Engineer: The target is a DUF5615 family PIN-like protein from an Anaerolineae bacterium: MALKFYLDTHIAKAVAYQLRQHNIEVIRCEEVNMAAASDEAHLTYATDNGCIMVTQDDDFLILAARWQAQGKQHQGLFFVPPHLQGSAQISHIVEQIQFFVEAEQQTLDVDTDIVNQVLYL

The starting minibinder is: YYVELFKKKVIVFKRKPTERLFRVVKNQFENMAEILKDADKEELKELEKLYDEFLEYAKRVLQ

Computed backbone of the complex, before any changes:
Amino acid sequence: MALKFYLDTHIAKAVAYQLRQHNIEVIRCEEVNMAAASDEAHLTYATDNGCIMVTQDDDFLILAARWQAQGKQHQGLFFVPPHLQGSAQISHIVEQIQFFVEAEQQTLDVDTDIVNQVLYL
Amino acid sequence: YYVELFKKKVIVFKRKPTERLFRVVKNQFENMAEILKDADKEELKELEKLYDEFLEYAKRVLQ
Repeated sequence: MALKFYLDTHIAKAVAYQLRQHNIEVIRCEEVNMAAASDEAHLTYATDNGCIMVTQDDDFLILAARWQAQGKQHQGLFFVPPHLQGSAQISHIVEQIQFFVEAEQQTLDVDTDIVNQVLYL
Repeated sequence: YYVELFKKKVIVFKRKPTERLFRVVKNQFENMAEILKDADKEELKELEKLYDEFLEYAKRVLQ
């Protein structure tokens, strides 16, 4: 199955548009009326829809650790370190996500390498 | 975990070596090393060895 992504409110909409130009499935939380939802609701929605959660909010790192302690599974969480701004951040996120999509077609196993994992972009 | 994941990322690079994939694999090493320096220095040493091998290979093929 192709990788699918769910972007929180802090991820620029241009990321979604560029990923879609590369034929990558992505949902912006604003598009599904989730912009004001709690962190747990976001991660639940992403998980229920088979999406990797993409965020720059440290609170999701805490939430993912809590889910792991409870034995609760998610479909993967990609954390965006906050050291880049503007257009450089957009191209960085797109390039890193494209790499994971390419790798999944070759050597990465979603169930071992992505599901329940927190990965830094 | 990180050593095994990095090996897979290098495999992706070796199949189609490009400057773009080099930058991505380098970025991934840097993130992993930052995590490991305070968590597991033995895994970090193993990761650094693999990274040195990756750099040598990349120099040859991206000429």

Analyst: All structures and outcomes here come from computation, so they are predictions and not measured affinities.

Engineer: True or false: the binder mutations R20G and V24N change binding very little.

Analyst: False; predicted binding deteriorates, and the candidate has no reliable pose. In the starting binder, R20 forms a salt bridge with target E102, and V24 rests against target E95 and F99. Glycine removes the charge and can loosen a helix, while asparagine puts a polar group beside an aromatic ring. Either could be responsible.

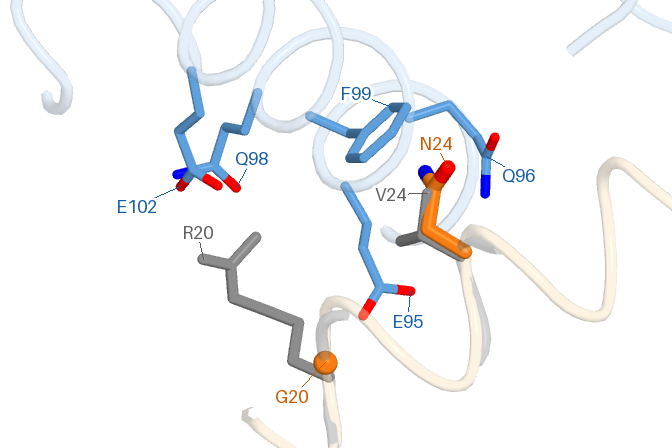
R20G and V24N are overlaid on the parent pose near target E95, F99 and E102, with old side chains gray, new ones orange and target residues blue. Here and below, any dashes link polar atoms that lie close in one sampled model; the discussion ignores those that don't recur across predictions.

Engineer: What is the expected binding outcome of K8Q with I11H?

Analyst: Probably diminished binding. Binder K8 pairs with target D113, and both K8 and I11 lean on target T107. The candidate's placement is uncertain, but glutamine cannot keep that salt bridge, and histidine may be a poor substitute for isoleucine's nonpolar surface.

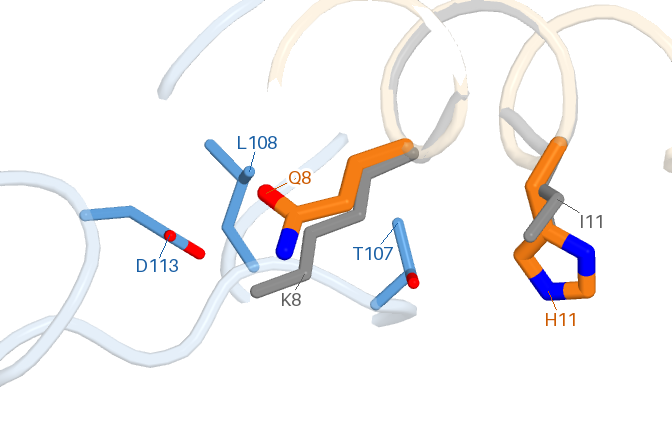
K8Q and I11H are overlaid on the parent pose beside target T107, L108 and D113.

Engineer: Do V24L and Q28L sacrifice binding strength?

Analyst: Yes, predicted strength falls, with no well-defined complex. Binder Q28 hydrogen-bonds to the target's Q96 and Y120 backbone, which leucine's side chain cannot do. The extra bulk at binder position 24 might also fit poorly against target F99.

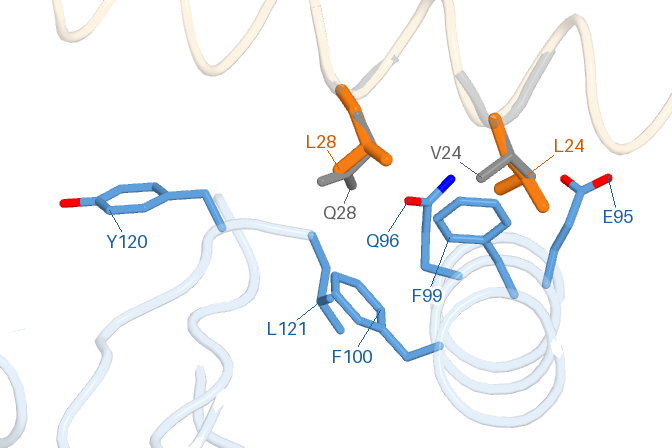
V24L and Q28L are overlaid on the parent pose near target Q96, F99, F100 and Y120.

Engineer: Is the candidate with L21F and N27H worth synthesizing for tighter binding?

Analyst: Yes, likely worth it: the predicted gain is large, and it becomes the parent sequence. Binder F21 keeps leucine's contact with target F99 and also reaches E102. Binder H27 gives up asparagine's hydrogen bond to target Q96, keeps the one to the L121 backbone, and settles against H92 and L121. Meanwhile, binder R20 trades its salt bridge with target E102 for a hydrogen bond to Q98. Both rings plausibly cover more surface, though their contributions cannot be separated.

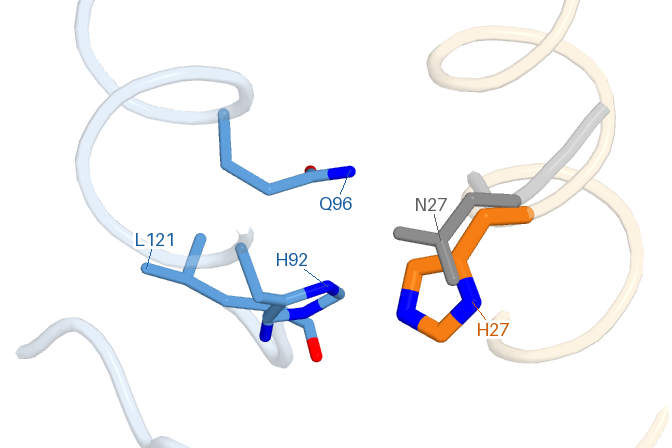
N27H is shown with target H92, Q96 and L121.

Engineer: Are Y1F and E4R harmful or helpful to the complex?

Analyst: Very harmful in the prediction, which yields no dependable pose. Binder Y1 hydrogen-bonds to the backbone of target D113, and phenylalanine lacks its hydroxyl. Binder E4 has no lasting target contact, but reversing its charge could remove a favorable pairing with K8 in the same helix. The contacts don't settle the cause.

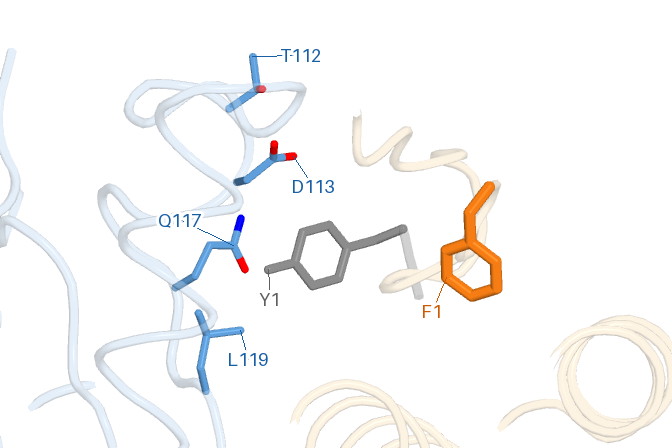
Y1F is overlaid on the parent pose near target D113, Q117 and L119.

Engineer: I'm worried Y1F with R20M might wreck binding. Should I be?

Analyst: Yes, binding is predicted to worsen sharply, leaving the binder's placement unresolved. Binder R20 lies along target E95 and hydrogen-bonds to Q98. Methionine offers a long side chain but no charge or hydrogen-bond donor. Y1F is in this candidate and the previous one, but never alone, so its role is unclear.

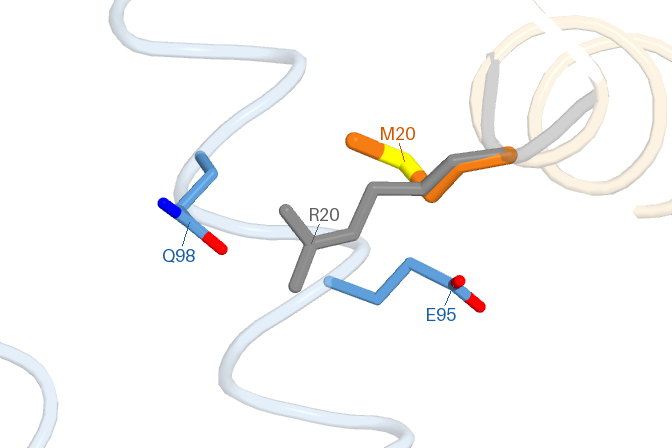
R20M is overlaid on the parent pose beside target E95 and Q98.

Engineer: True or false: L5V and H27S change binding very little.

Analyst: False; predicted binding deteriorates greatly, and no pose is convincing. Binder L5 touches target D113, while H27 sits against target H92 and L121. Both replacements are shorter and may not reach those partners. Valine also suits a helix less well than leucine.

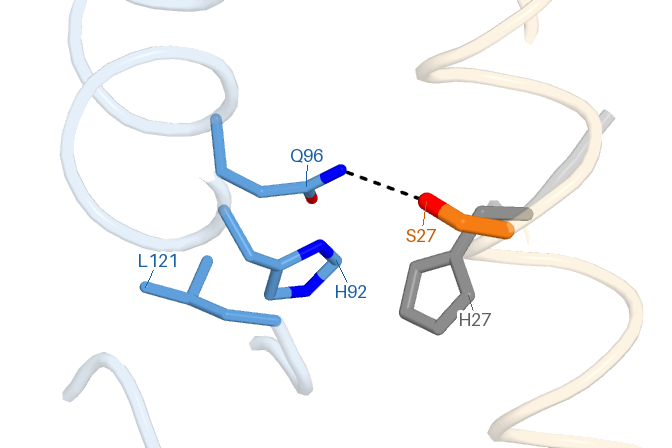
H27S is shown with target H92, Q96 and L121.

Engineer: What is the expected binding outcome of R20K with H27F?

Analyst: Probably much weaker binding, with an uncertain pose. Lysine keeps the charge at binder position 20 but may not reproduce arginine's hydrogen bond to target Q98. Phenylalanine keeps a ring at position 27 but lacks nitrogens to bond with the target's L121 backbone. Charge or shape alone may be insufficient at one or both sites.

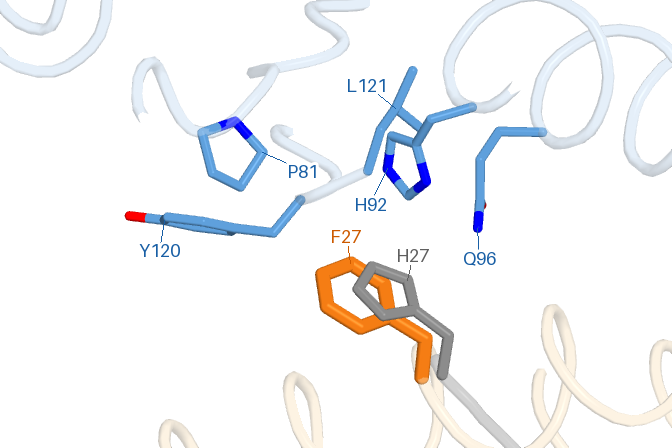
H27F is shown with target H92, Q96, Y120 and L121.

Engineer: Do L5Y and Q28W sacrifice binding strength?

Analyst: Yes, a great deal of predicted strength is lost, along with any clear pose. Binder Q28 fits among target Q96, F100 and Y120, where tryptophan probably crowds its neighbors and cannot copy the amide's hydrogen bonds. Tyrosine at binder position 5 also adds bulk beside target D113.

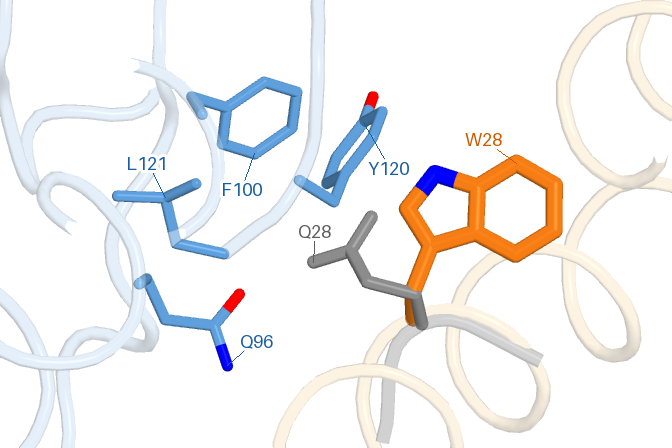
Q28W is overlaid on the parent pose among target Q96, F100, Y120 and L121.

Engineer: Is the candidate with V24D and H27L worth synthesizing?

Analyst: No, it probably binds far worse, and it has no trustworthy pose. Binder V24 nestles against target E95, Q96 and F99, so aspartate would put a negative charge beside both an acid and a nonpolar ring. Leucine at binder position 27 has no side-chain donor for the target's L121 backbone.

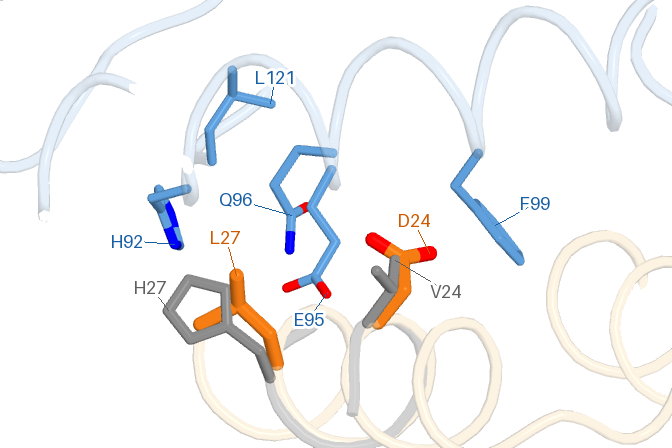
V24D and H27L are overlaid on the parent pose near target H92, E95, F99 and L121.

Engineer: Are Y1F and K9F harmful or helpful?

Analyst: Very helpful in the prediction, and this candidate becomes the parent sequence. Binder F9 touches target F99 and F100, as lysine did, but now an uncharged ring meets that aromatic patch, which probably suits it better. Binder F1 loses the hydrogen bond to target D113, keeps Q117 and picks up L119. Y1F is therefore tolerated here, which shifts suspicion for the earlier losses toward E4R and R20M.

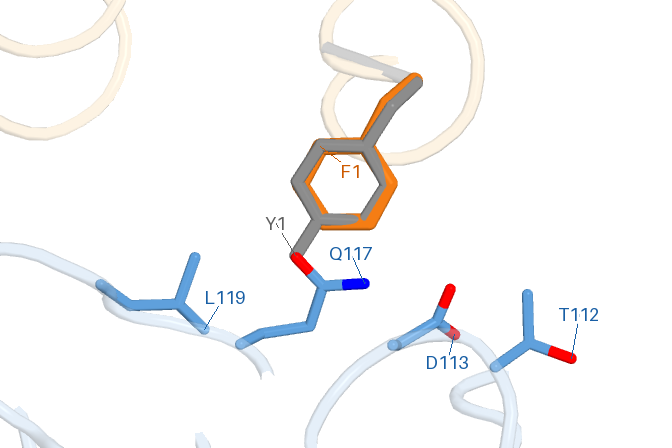
Y1F is shown with target D113, Q117 and L119.

Engineer: I'm worried F1Y with R15S might wreck binding. Should I be?

Analyst: No, predicted binding holds about steady, and the parent sequence stays. Binder Y1 regains its hydrogen bond to the target's D113 backbone and loses L119. Binder S15 hydrogen-bonds to target Q106, which arginine simply rested against. Restoring tyrosine at no apparent cost suggests that K9F supplied most of the preceding gain, although R15S complicates the comparison.

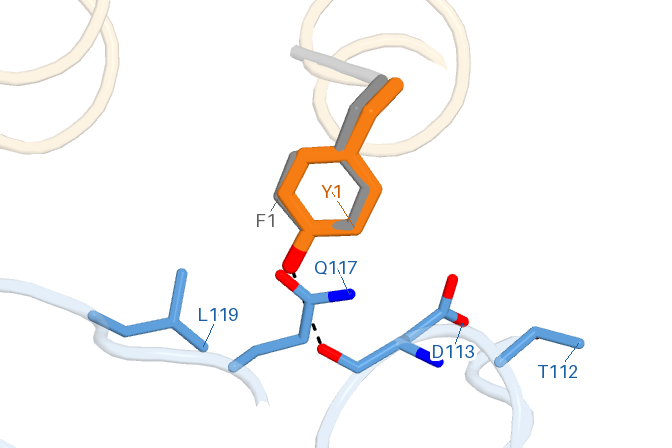
F1Y is shown with target D113, Q117 and L119.

Engineer: True or false: R15T and R23Q change binding very little.

Analyst: True, as predicted, so neither is kept. Binder T15 preserves the contact with target Q106 and adds a hydrogen bond. Binder Q23 loses arginine's salt bridge to target E95. Either that bridge contributes little or the new bond offsets its loss.

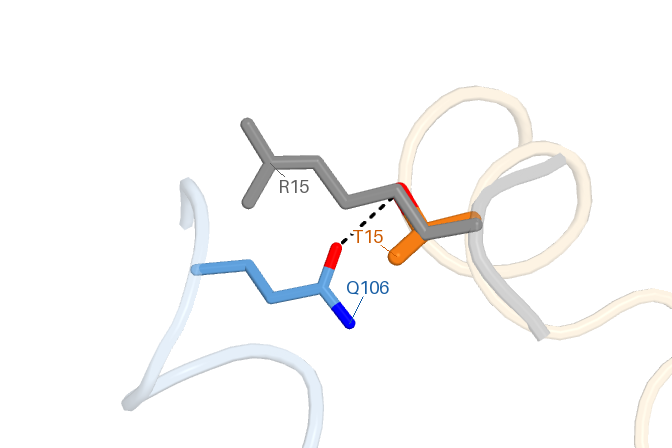
R15T is shown beside target Q106.

Engineer: What is the expected binding outcome of F1I with Q28V?

Analyst: Probably greatly diminished binding, without a settled pose. Isoleucine removes the binder ring lying on target Q117 and L119. Valine removes the amide that bonds to the target's Q96 and Y120 backbone. Leucine, tryptophan and valine at binder position 28 all appear in weaker candidates, which implicates the lost glutamine, though each comes with another mutation.

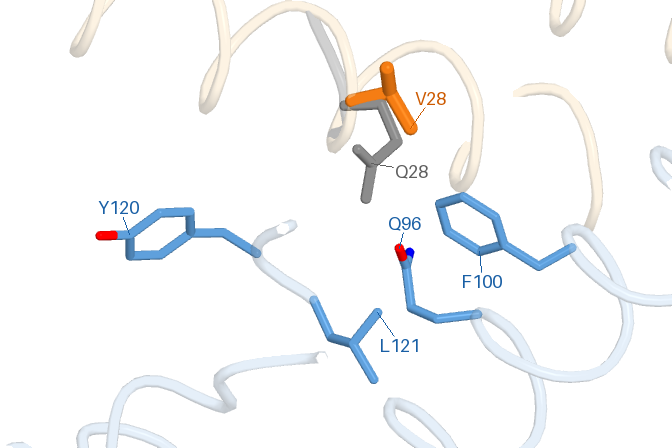
Q28V is overlaid on the parent pose among target Q96, F100 and Y120.

Engineer: Do V12N and F21R sacrifice binding strength?

Analyst: Yes, predicted strength drops steeply, and the binder has no clear position. Binder V12 sits against target F99, A103 and Q106, a largely nonpolar spot where asparagine may lack hydrogen-bond partners. Arginine also replaces the binder ring touching target F99 and E102, so the blame cannot be assigned.

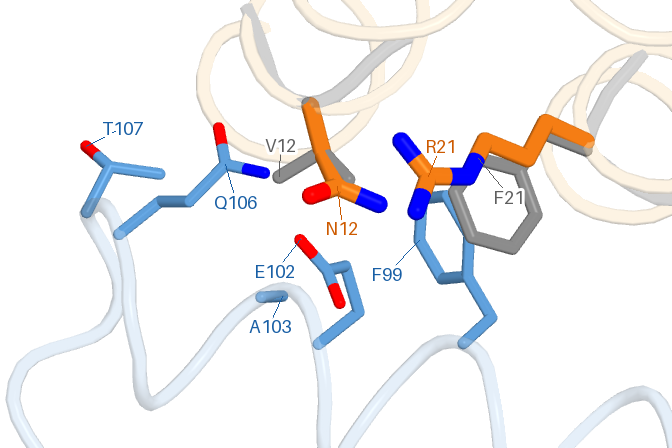
V12N and F21R are overlaid on the parent pose near target F99, E102, A103 and Q106.

Engineer: Is the candidate with V25I and I35K worth synthesizing?

Analyst: Probably not; predicted binding looks unchanged, and the parent sequence stands. Binder I25 touches target F99 just as valine does. Binder K35 still lies against target Y120 and adds a hydrogen bond to it, perhaps too exposed to water to matter.

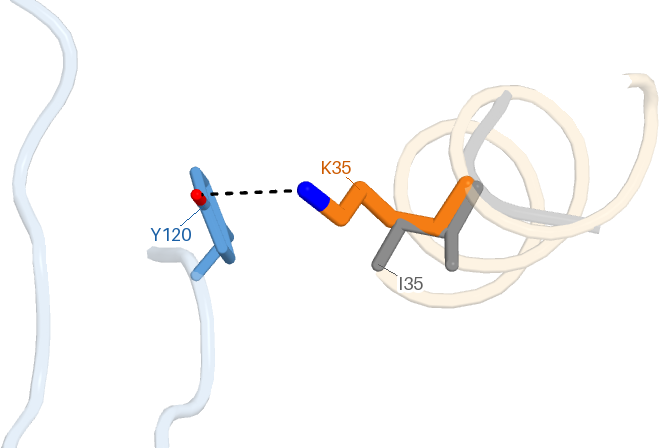
I35K is shown beside target Y120.

Engineer: Are F1L and K16E harmful or helpful?

Analyst: Neither; they are predicted to be roughly neutral and are not kept. Binder L1 lets go of target Q117 and L119. Binder K16 has no steady partner, while E16 comes near the like charge of target E102. Both loop positions seem forgiving, which further points to Q28V in the candidate containing F1I.

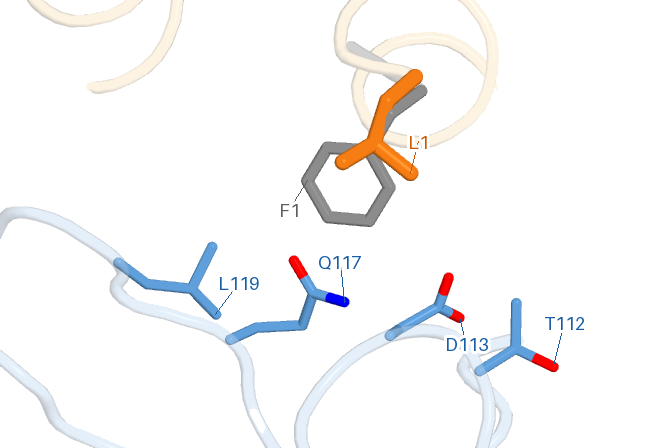
F1L is shown with target D113, Q117 and L119.

Engineer: I'm worried F21K with I35A might wreck binding. Should I be?

Analyst: No, the prediction leaves binding about where it is, so the parent sequence remains. Binder K21 keeps the contact with target F99 and forms a salt bridge with E102, while A35 no longer reaches target Y120. Position 21 can evidently take a positive charge, making V12N the likelier problem in its pairing with F21R.

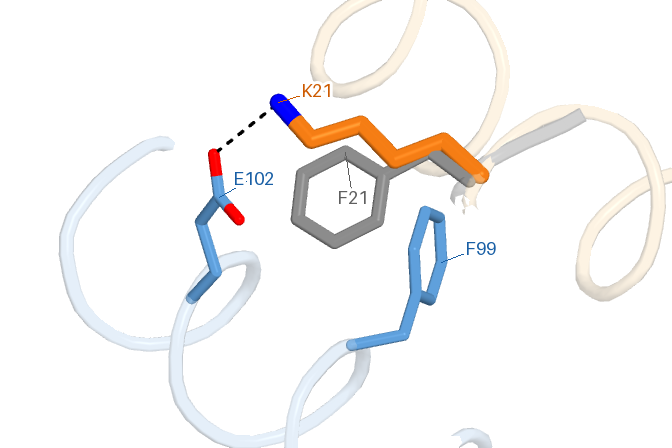
F21K is shown with target F99 and E102.

Engineer: Which design is best overall?

Analyst: The one carrying Y1F, K9F, L21F and N27H, which has a confidently modelled interface and far better predicted binding than the start: FYVELFKKFVIVFKRKPTERFFRVVKHQFENMAEILKDADKEELKELEKLYDEFLEYAKRVLQ

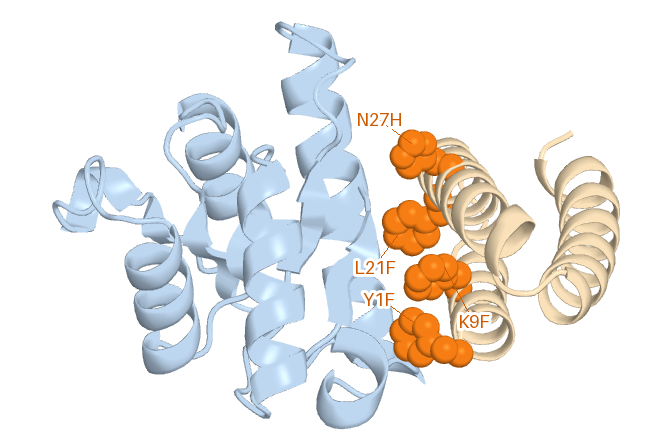
The final complex shows the target in pale blue, the binder in pale orange and the side chains that differ from the start as orange spheres.

Engineer: What does this target want from a binder?

Analyst: The predictions favor nonpolar cover for target F99 and F100: phenylalanine at binder position 9, compact valines at 12 and 24, and valine or isoleucine at 25. Binder position 21 accepts phenylalanine or lysine, both of which span target F99 and E102.

Around that patch, they favor specific polar partners: binder H27 for target H92 and L121, and Q28 for the target's Q96 and Y120 backbone. Binder N31 also bonds to that backbone but is untested. Binder R20 beside target E95, and L5, K8 and I11 along target T107 and D113, are best retained. Binder positions 1, 15, 16, 23 and 35 look more tolerant.

The predictions argue against polar residues at binder positions 12 and 24, extra bulk at 24, replacing H27 or Q28, and reversing the charge of E4. Because the mutations all come in pairs, each of these single-position preferences is an inference.